Minibinder design against a DUF6398 domain-containing protein

The chemical problem at this site is to cover exposed hydrophobic side chains while accommodating the charged and polar groups that lie among them. Burying nonpolar surface is generally favorable, but a charge buried without a partner carries a cost. The target is a DUF6398 domain-containing protein from an unclassified Nitrosomonas, and the sequence used may be a single domain of it. The binder is a helical minibinder of 78 residues. All structures and binding outcomes here are computed predictions, with no affinity measurements behind them.

Target sequence: MGKTEQIPATLQERYDEITGLTNQFCQQHLNEEYRDLCRRMAVKLCHKRPSPIATGKTNTWACGIVYSAGRVNFLFDKNQTLHMQADELCQYFDFNPKTGSTKSTAIMELLKCG

Starting binder sequence: GEEAIKRLREALKSKDAKSVKKYFKYLKLNISPKNLDIAKEILESVKELAKTNPELKKFFKEYAPDFEYLIEVNALNQ

Computed backbone of the complex, before any changes:
Amino acid sequence: MGKTEQIPATLQERYDEITGLTNQFCQQHLNEEYRDLCRRMAVKLCHKRPSPIATGKTNTWACGIVYSAGRVNFLFDKNQTLHMQADELCQYFDFNPKTGSTKSTAIMELLKCG
Amino acid sequence: GEEAIKRLREALKSKDAKSVKKYFKYLKLNISPKNLDIAKEILESVKELAKTNPELKKFFKEYAPDFEYLIEVNALNQ
Repeated sequence: MGKTEQIPATLQERYDEITGLTNQFCQQHLNEEYRDLCRRMAVKLCHKRPSPIATGKTNTWACGIVYSAGRVNFLFDKNQTLHMQADELCQYFDFNPKTGSTKSTAIMELLKCG
Repeated sequence: GEEAIKRLREALKSKDAKSVKKYFKYLKLNISPKNLDIAKEILESVKELAKTNPELKKFFKEYAPDFEYLIEVNALNQ
């Protein structure tokens, strides 16, 4: 039996929508390590009590999660082999950079990484 | 995760408590079956530095349990 990171039944559809967006972004622009990290972040958010991921736009959550994955792996540092501008990342999700960075800061605090 | 590991090792070597706290939190999110030995080594290094650094002692008490849990969980998936 593999590791159990069960998504609460009431959040499964939201989880699938959010990780569908982060999977697509990571597959198109980043890599498998980023994809897996974004999925782990989404799981942790689903297990918060109360779960903050239960409300709000799934696109906003996806943007903030990818942004946070970038922060903890230095994606926005132009000296990294895998590099992307924060503005470019936010524009993919139809957000201005402030919206993306603000959502990420909230997510990082929720995950105790800010 | 390799950049976070690199920066954390540099912060430990220079005894830069502020950077140690920041990159320890980043590495926590990056723990995977591929870096368990490194994560364990770093945990012990932070613990050792915390013995002589009150700021890190308080930080380690608060953040080490979750880090240890993530090492344990990822070891089961190895």

In the starting model, binder E3 and R7 in helix 1 and Y23 and Y26 in helix 2 gather around target F74. Binder L29 lies against target V72 and C113, while binder G1 and N30 hydrogen-bond to target N73. Binder K25, K28 and Y63 meet the target's C-terminal stretch, L111 to G114. Every mutation is in the binder, and each variant is made from and compared with the working design, the best one up to that point.

1. Y26R+L70K is predicted to weaken binding greatly. Y26, in helix 2, normally rests against target V72, F74 and M108, whereas L70, in helix 4, only grazes target K44. The variant cannot be placed on the target with confidence, so its contacts are unknown. Putting arginine on a hydrophobic patch and lysine beside another lysine could each be costly, and their effects cannot be separated.

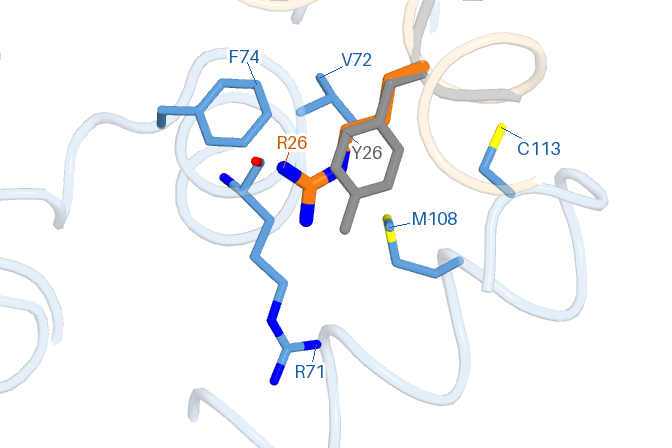
Y26R near target V72, F74 and M108, with the variant laid onto the earlier design's pose; in close-ups the old side chain is gray, the new one orange and target residues blue. Throughout, dashed lines are the polar contacts of just the one model drawn; the discussion ignores those that don't recur across predictions.

2. R7Y also brings a large predicted weakening of binding. In helix 1, R7 both leans on target F74 and forms a salt bridge with target D77. Tyrosine keeps the F74 contact but has no charge to offer D77, and binder N30 loses its hydrogen bond to the backbone of target V72. Arginine probably suits this spot because its long side chain serves the ring and the acid at once.

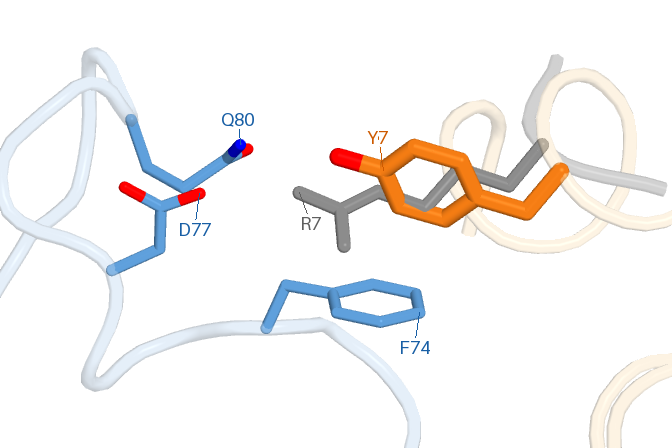
R7Y beside target F74, D77 and Q80.

3. With Y26D, binding is predicted to weaken sharply. No reliable bound arrangement emerges, but this time the loss belongs to position 26 alone. Aspartate is short and charged, so it presumably cannot cover target V72, F74 and M108 as the tyrosine ring does, and it is costly to strip of water.

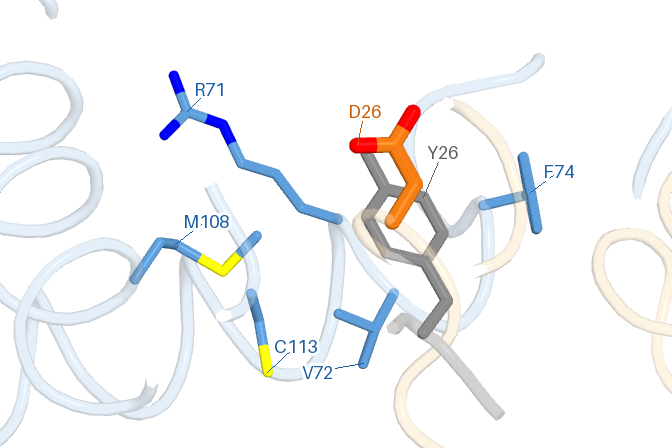
Y26D, laid onto the earlier design's pose, with target V72, F74 and M108.

4. L29I is predicted to strengthen binding greatly. The leucine in helix 2 touches target V72 and C113, and its backbone hydrogen-bonds to target R40. Isoleucine keeps V72 and instead of the other contacts reaches target M41 and K44, while binder K28 gives up a hydrogen bond to the backbone of target L111. The two side chains are isomers, so the gain is likely one of shape, with branching nearer the backbone fitting this surface better. L29I enters the working design.

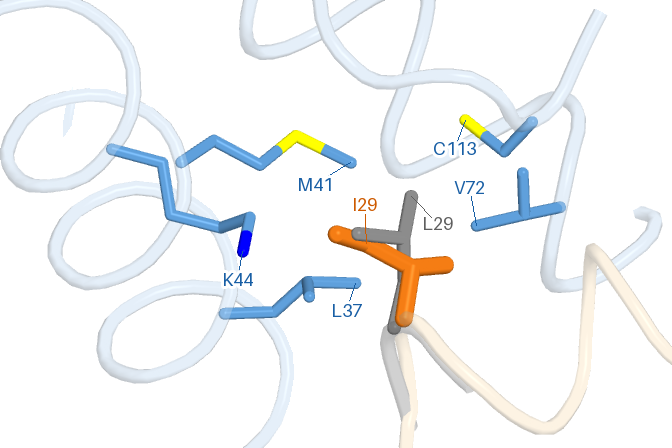
L29I among target L37, M41, K44, V72 and C113.

5. D66F is predicted to weaken binding by a wide margin. D66, in helix 4, has no consistent partner on the target at this stage, and the variant's placement is too uncertain to read, so the contacts do not explain the result. One possibility is that a bulky ring is unwelcome where an acid sat in the neighborhood of target K112.

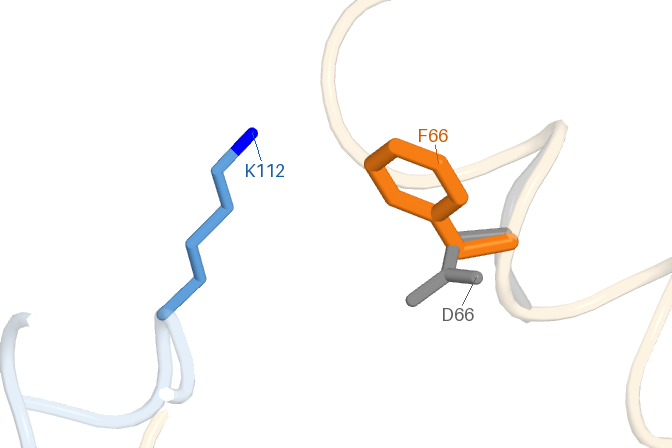
D66F and target K112, with the variant laid onto the earlier design's pose.

6. For E3A+K25D, the prediction is much weaker binding. E3, in helix 1, lies against target F74 and Q80 and hydrogen-bonds to Q80, although it sits near the like charge of target D77. Alanine retains only F74. In helix 2, K25 touches target C113 and hydrogen-bonds to the backbone of G114, whereas aspartate turns to a salt bridge with target K112. Binder K28 gains a hydrogen bond to the K112 backbone, but binder I29 leaves target K44 and binder K34 loses its salt bridge with target E33. The new bonds apparently do not repay these losses, which cannot be assigned to either mutation.

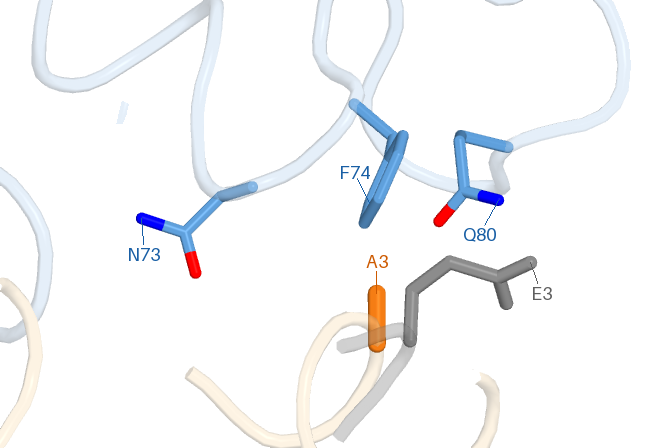
E3A beside target N73, F74 and Q80.

7. E3I+N77K is likewise predicted to weaken binding severely. Isoleucine removes the polar group that E3 offers target Q80, and the lysine replaces a helix 4 residue that only brushes target G2. The model settles on no dependable complex. E3 has the more substantial contacts, which makes its loss the likelier cause, though the pair does not prove it.

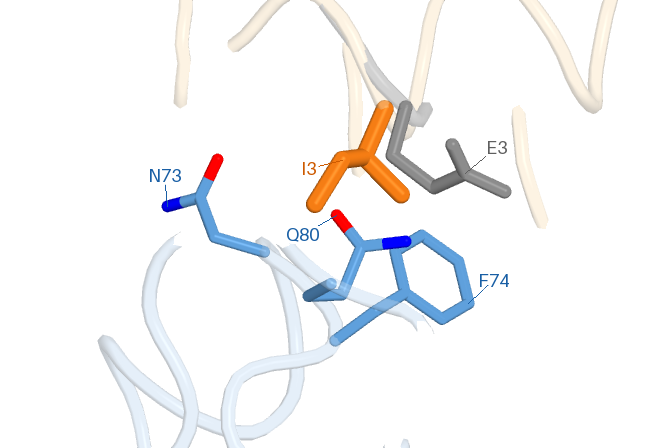
E3I, laid onto the earlier design's pose, near target N73, F74 and Q80.

8. A large predicted weakening of binding follows E3N+Y26F. Phenylalanine covers target V72, F74 and M108 just as tyrosine does. Asparagine keeps the F74 contact and the hydrogen bond to target Q80, though it no longer lies closely against Q80. Such small changes in contact do not account for the size of the drop. The shorter, neutral residue at position 3, the missing hydroxyl at position 26, or both could be responsible.

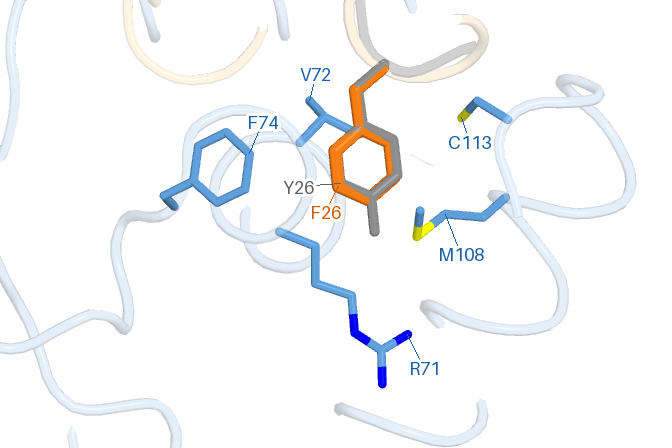
Y26F against target V72, F74 and M108.

9. E3H+K25W is predicted to weaken binding greatly. Histidine reproduces the contacts of E3 with target F74 and Q80, including the hydrogen bond. Tryptophan abandons target C113 and G114 and lies against K112. As in variant 6, binder K28 gains a hydrogen bond to the target K112 backbone, while the I29 contact with target K44 and the K34 salt bridge with target E33 disappear. This recurring pattern suggests that K25 helps hold the binder in register, although position 3 changes in both variants too.

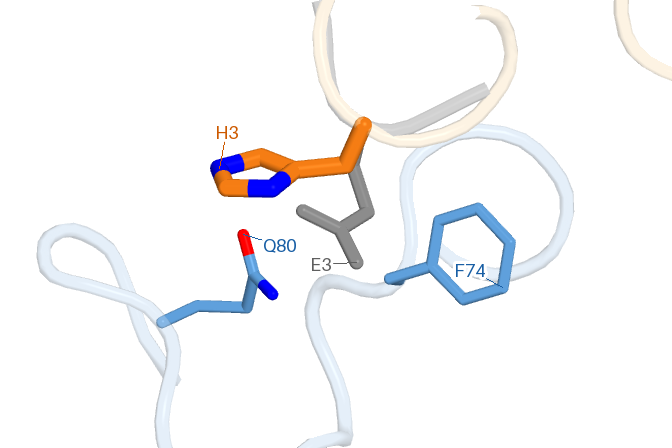
E3H next to target F74 and Q80.

10. K28Y+L70E is predicted to strengthen binding. K28, in helix 2, now only skims target L111 and K112, whereas tyrosine settles against K112. L70 has no lasting target contact, and glutamate there forms a salt bridge with target K44. Binder I29 also gains target L111, and target K112 picks up contact with binder Y63 and a salt bridge with binder D66. Both mutations plausibly suit this lysine-bearing surface, since a ring can cover a lysine's hydrocarbon stem and an acid can pair with its tip. Their shares are unknown, and both join the working design.

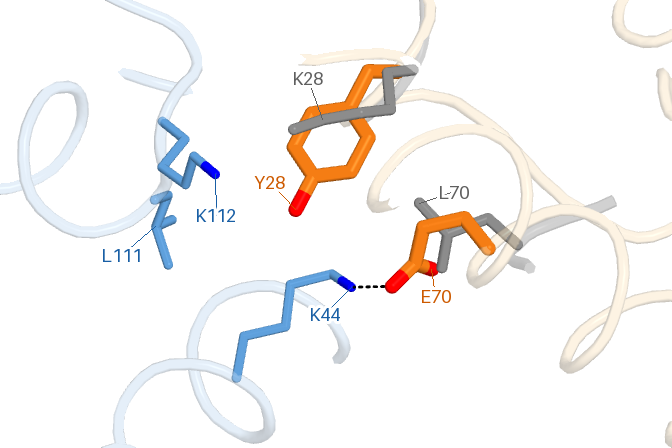
K28Y+L70E with target K44, L111 and K112.

11. V73F leaves predicted binding essentially unchanged. The valine in helix 4 is at the fringe of target T4, and the larger ring reaches target K3 and E5. Added contact with this polar N-terminal stretch seems to be worth little, so V73 stays.

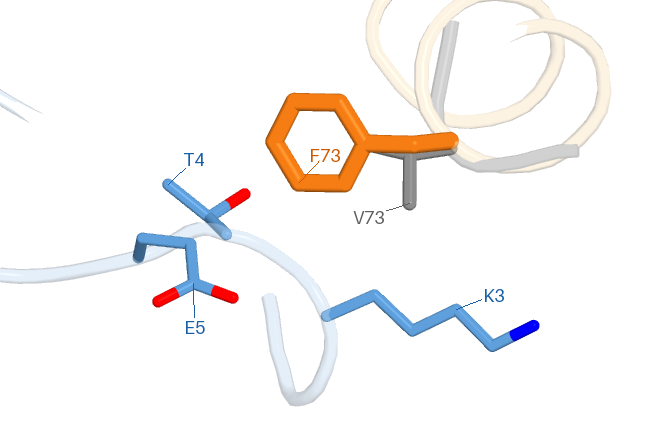
V73F near target K3, T4 and E5.

12. D66S+E70D is predicted to weaken binding. Serine gives up the salt bridge with target K112 and makes only glancing contact with K112 and G114, while the shorter acid at position 70 still pairs with target K44. Binder K25 loses target C113 and G114 and ends up near the like charge of K112. Binder I29 trades target M41 for M108, and the backbone of binder I31 gains a hydrogen bond to target R40. The lost charge pair is a reasonable explanation, but the shorter reach of D70 may also shift the interface.

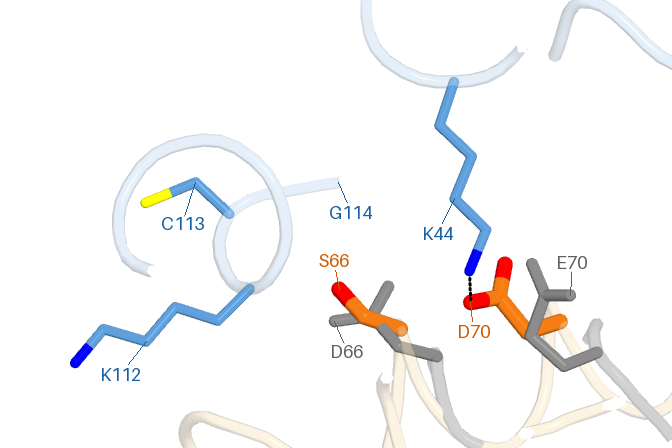
D66S+E70D with target K44, K112, C113 and G114.

13. Predicted binding stays about level with K34R+N77D. In the loop after helix 2, arginine loses the salt bridge that K34 makes with target E33. N77 is only loosely near target M1, whereas aspartate touches target G2 and hydrogen-bonds to its backbone. The loss and the gain may cancel, or both may be minor. Neither mutation is kept.

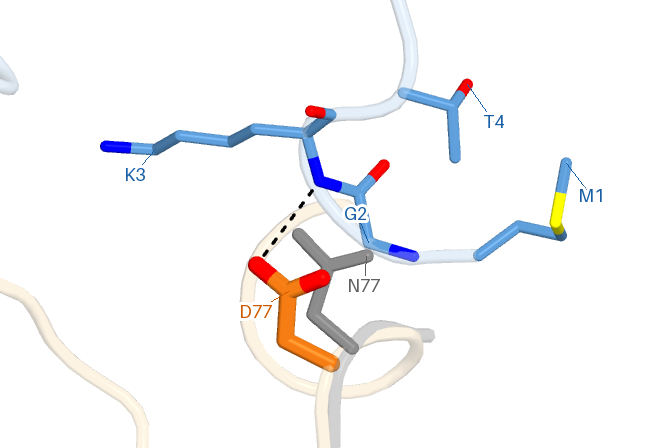
N77D beside target M1, G2, K3 and T4.

14. E3D+I31T is predicted to weaken binding. Aspartate preserves the charge and the contact with target F74, and it hydrogen-bonds to target Q80, but it lacks glutamate's close fit against Q80. Loop residue 31 makes only marginal contact with target R40 as either isoleucine or threonine. This hints that length matters at position 3, although an effect of threonine on the loop cannot be excluded.

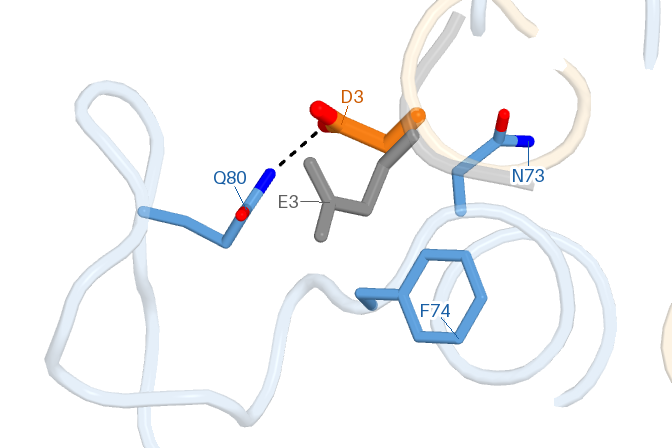
E3D near target N73, F74 and Q80.

15. Y26L, too, is predicted to weaken binding. Leucine touches target V72 and F74, as tyrosine does in the current working design. However, binder I29 loses target M41, and a new hydrogen bond from binder Y28 to the backbone of target L111 does not appear to compensate. Hydrophobicity alone therefore seems insufficient at position 26, where a broad, flat ring may fit better and help seat its neighbors.

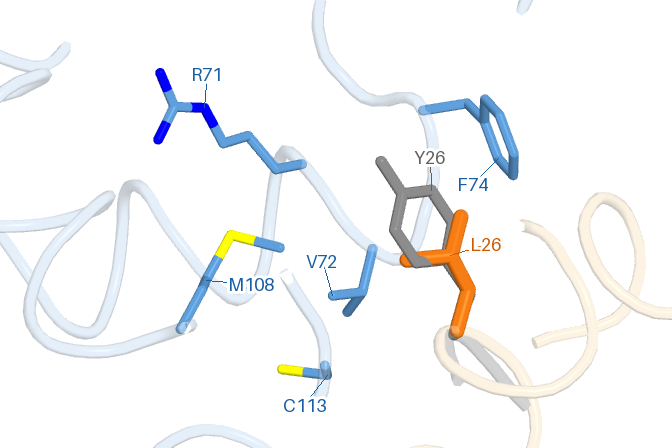
Y26L with target V72, F74 and M108.

16. E62K+N77R makes no appreciable difference to predicted binding. In helix 4, lysine drops the faint contact of E62 with target K112, and arginine swaps a faint contact with target M1 for equally faint ones with K3 and T4. Binder Y63 gains a hydrogen bond to the target K112 backbone. Both mutated positions appear peripheral, and the working design stays as it is.

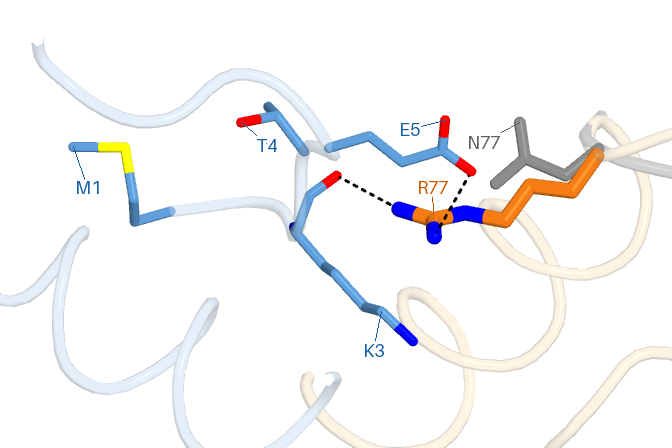
N77R near target M1, K3, T4 and E5.

17. With Y26F+D66E, binding is predicted to remain much the same. Phenylalanine keeps target V72 and F74, and glutamate keeps the salt bridge with target K112 while also lying against its side chain. Binder Y63 again gains a hydrogen bond to the K112 backbone. The ring at 26 and the charge at 66 seem to matter more than the hydroxyl or the acid's length. This also points toward E3N as the trouble in variant 8, though the background and partner mutation differ. Neither change is adopted.

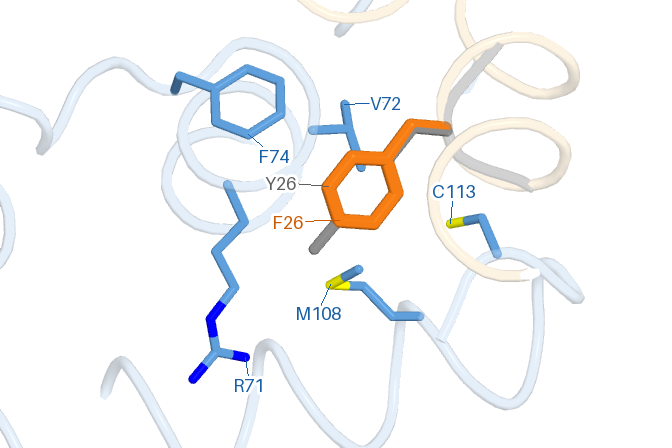
Y26F among target R71, V72, F74, M108 and C113.

The best design overall is variant 10, which carries K28Y+L29I+L70E relative to the start. It is predicted to bind much more strongly than the starting design, and its interface is modelled with confidence.

Final binder sequence: GEEAIKRLREALKSKDAKSVKKYFKYLYINISPKNLDIAKEILESVKELAKTNPELKKFFKEYAPDFEYEIEVNALNQ

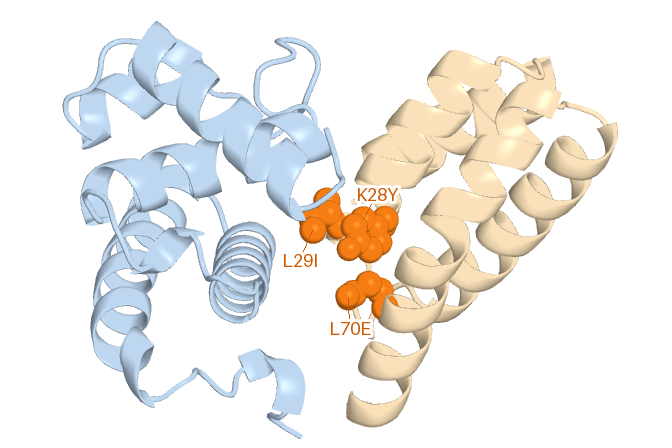
The whole final complex, with the target pale blue, the binder pale orange and the side chains that differ from the start as orange spheres.

The predictions favor a closely fitted hydrophobic center. Binder position 26 needs an aromatic ring over target V72 and F74, preferably tyrosine, with phenylalanine apparently tolerated. Position 29 favors isoleucine over leucine, and in the final model it contacts target M41, K44, V72, L111 and C113. Binder Y23 adds cover on target F74, and G1 and N30 hydrogen-bond to target N73, although these three positions are untested.

Around that center, the predictions favor matched polar partners. Binder R7 serves target F74 and D77 together. Acids at 66 and 70 pair with target K112 and K44, and Y28 and Y63 lie against K112. Binder E3, beside target F74 and Q80, and K25, at target C113 and G114, are best retained: every variant replacing either is predicted to bind more weakly, although each includes a second mutation.

The changes to avoid are a charged or aliphatic residue at 26, tyrosine in place of R7, and replacing the acid at 66 with a bulky ring or, less certainly, with serine. Extra contact between positions 73 or 77 and the target's N-terminus brings no clear predicted gain.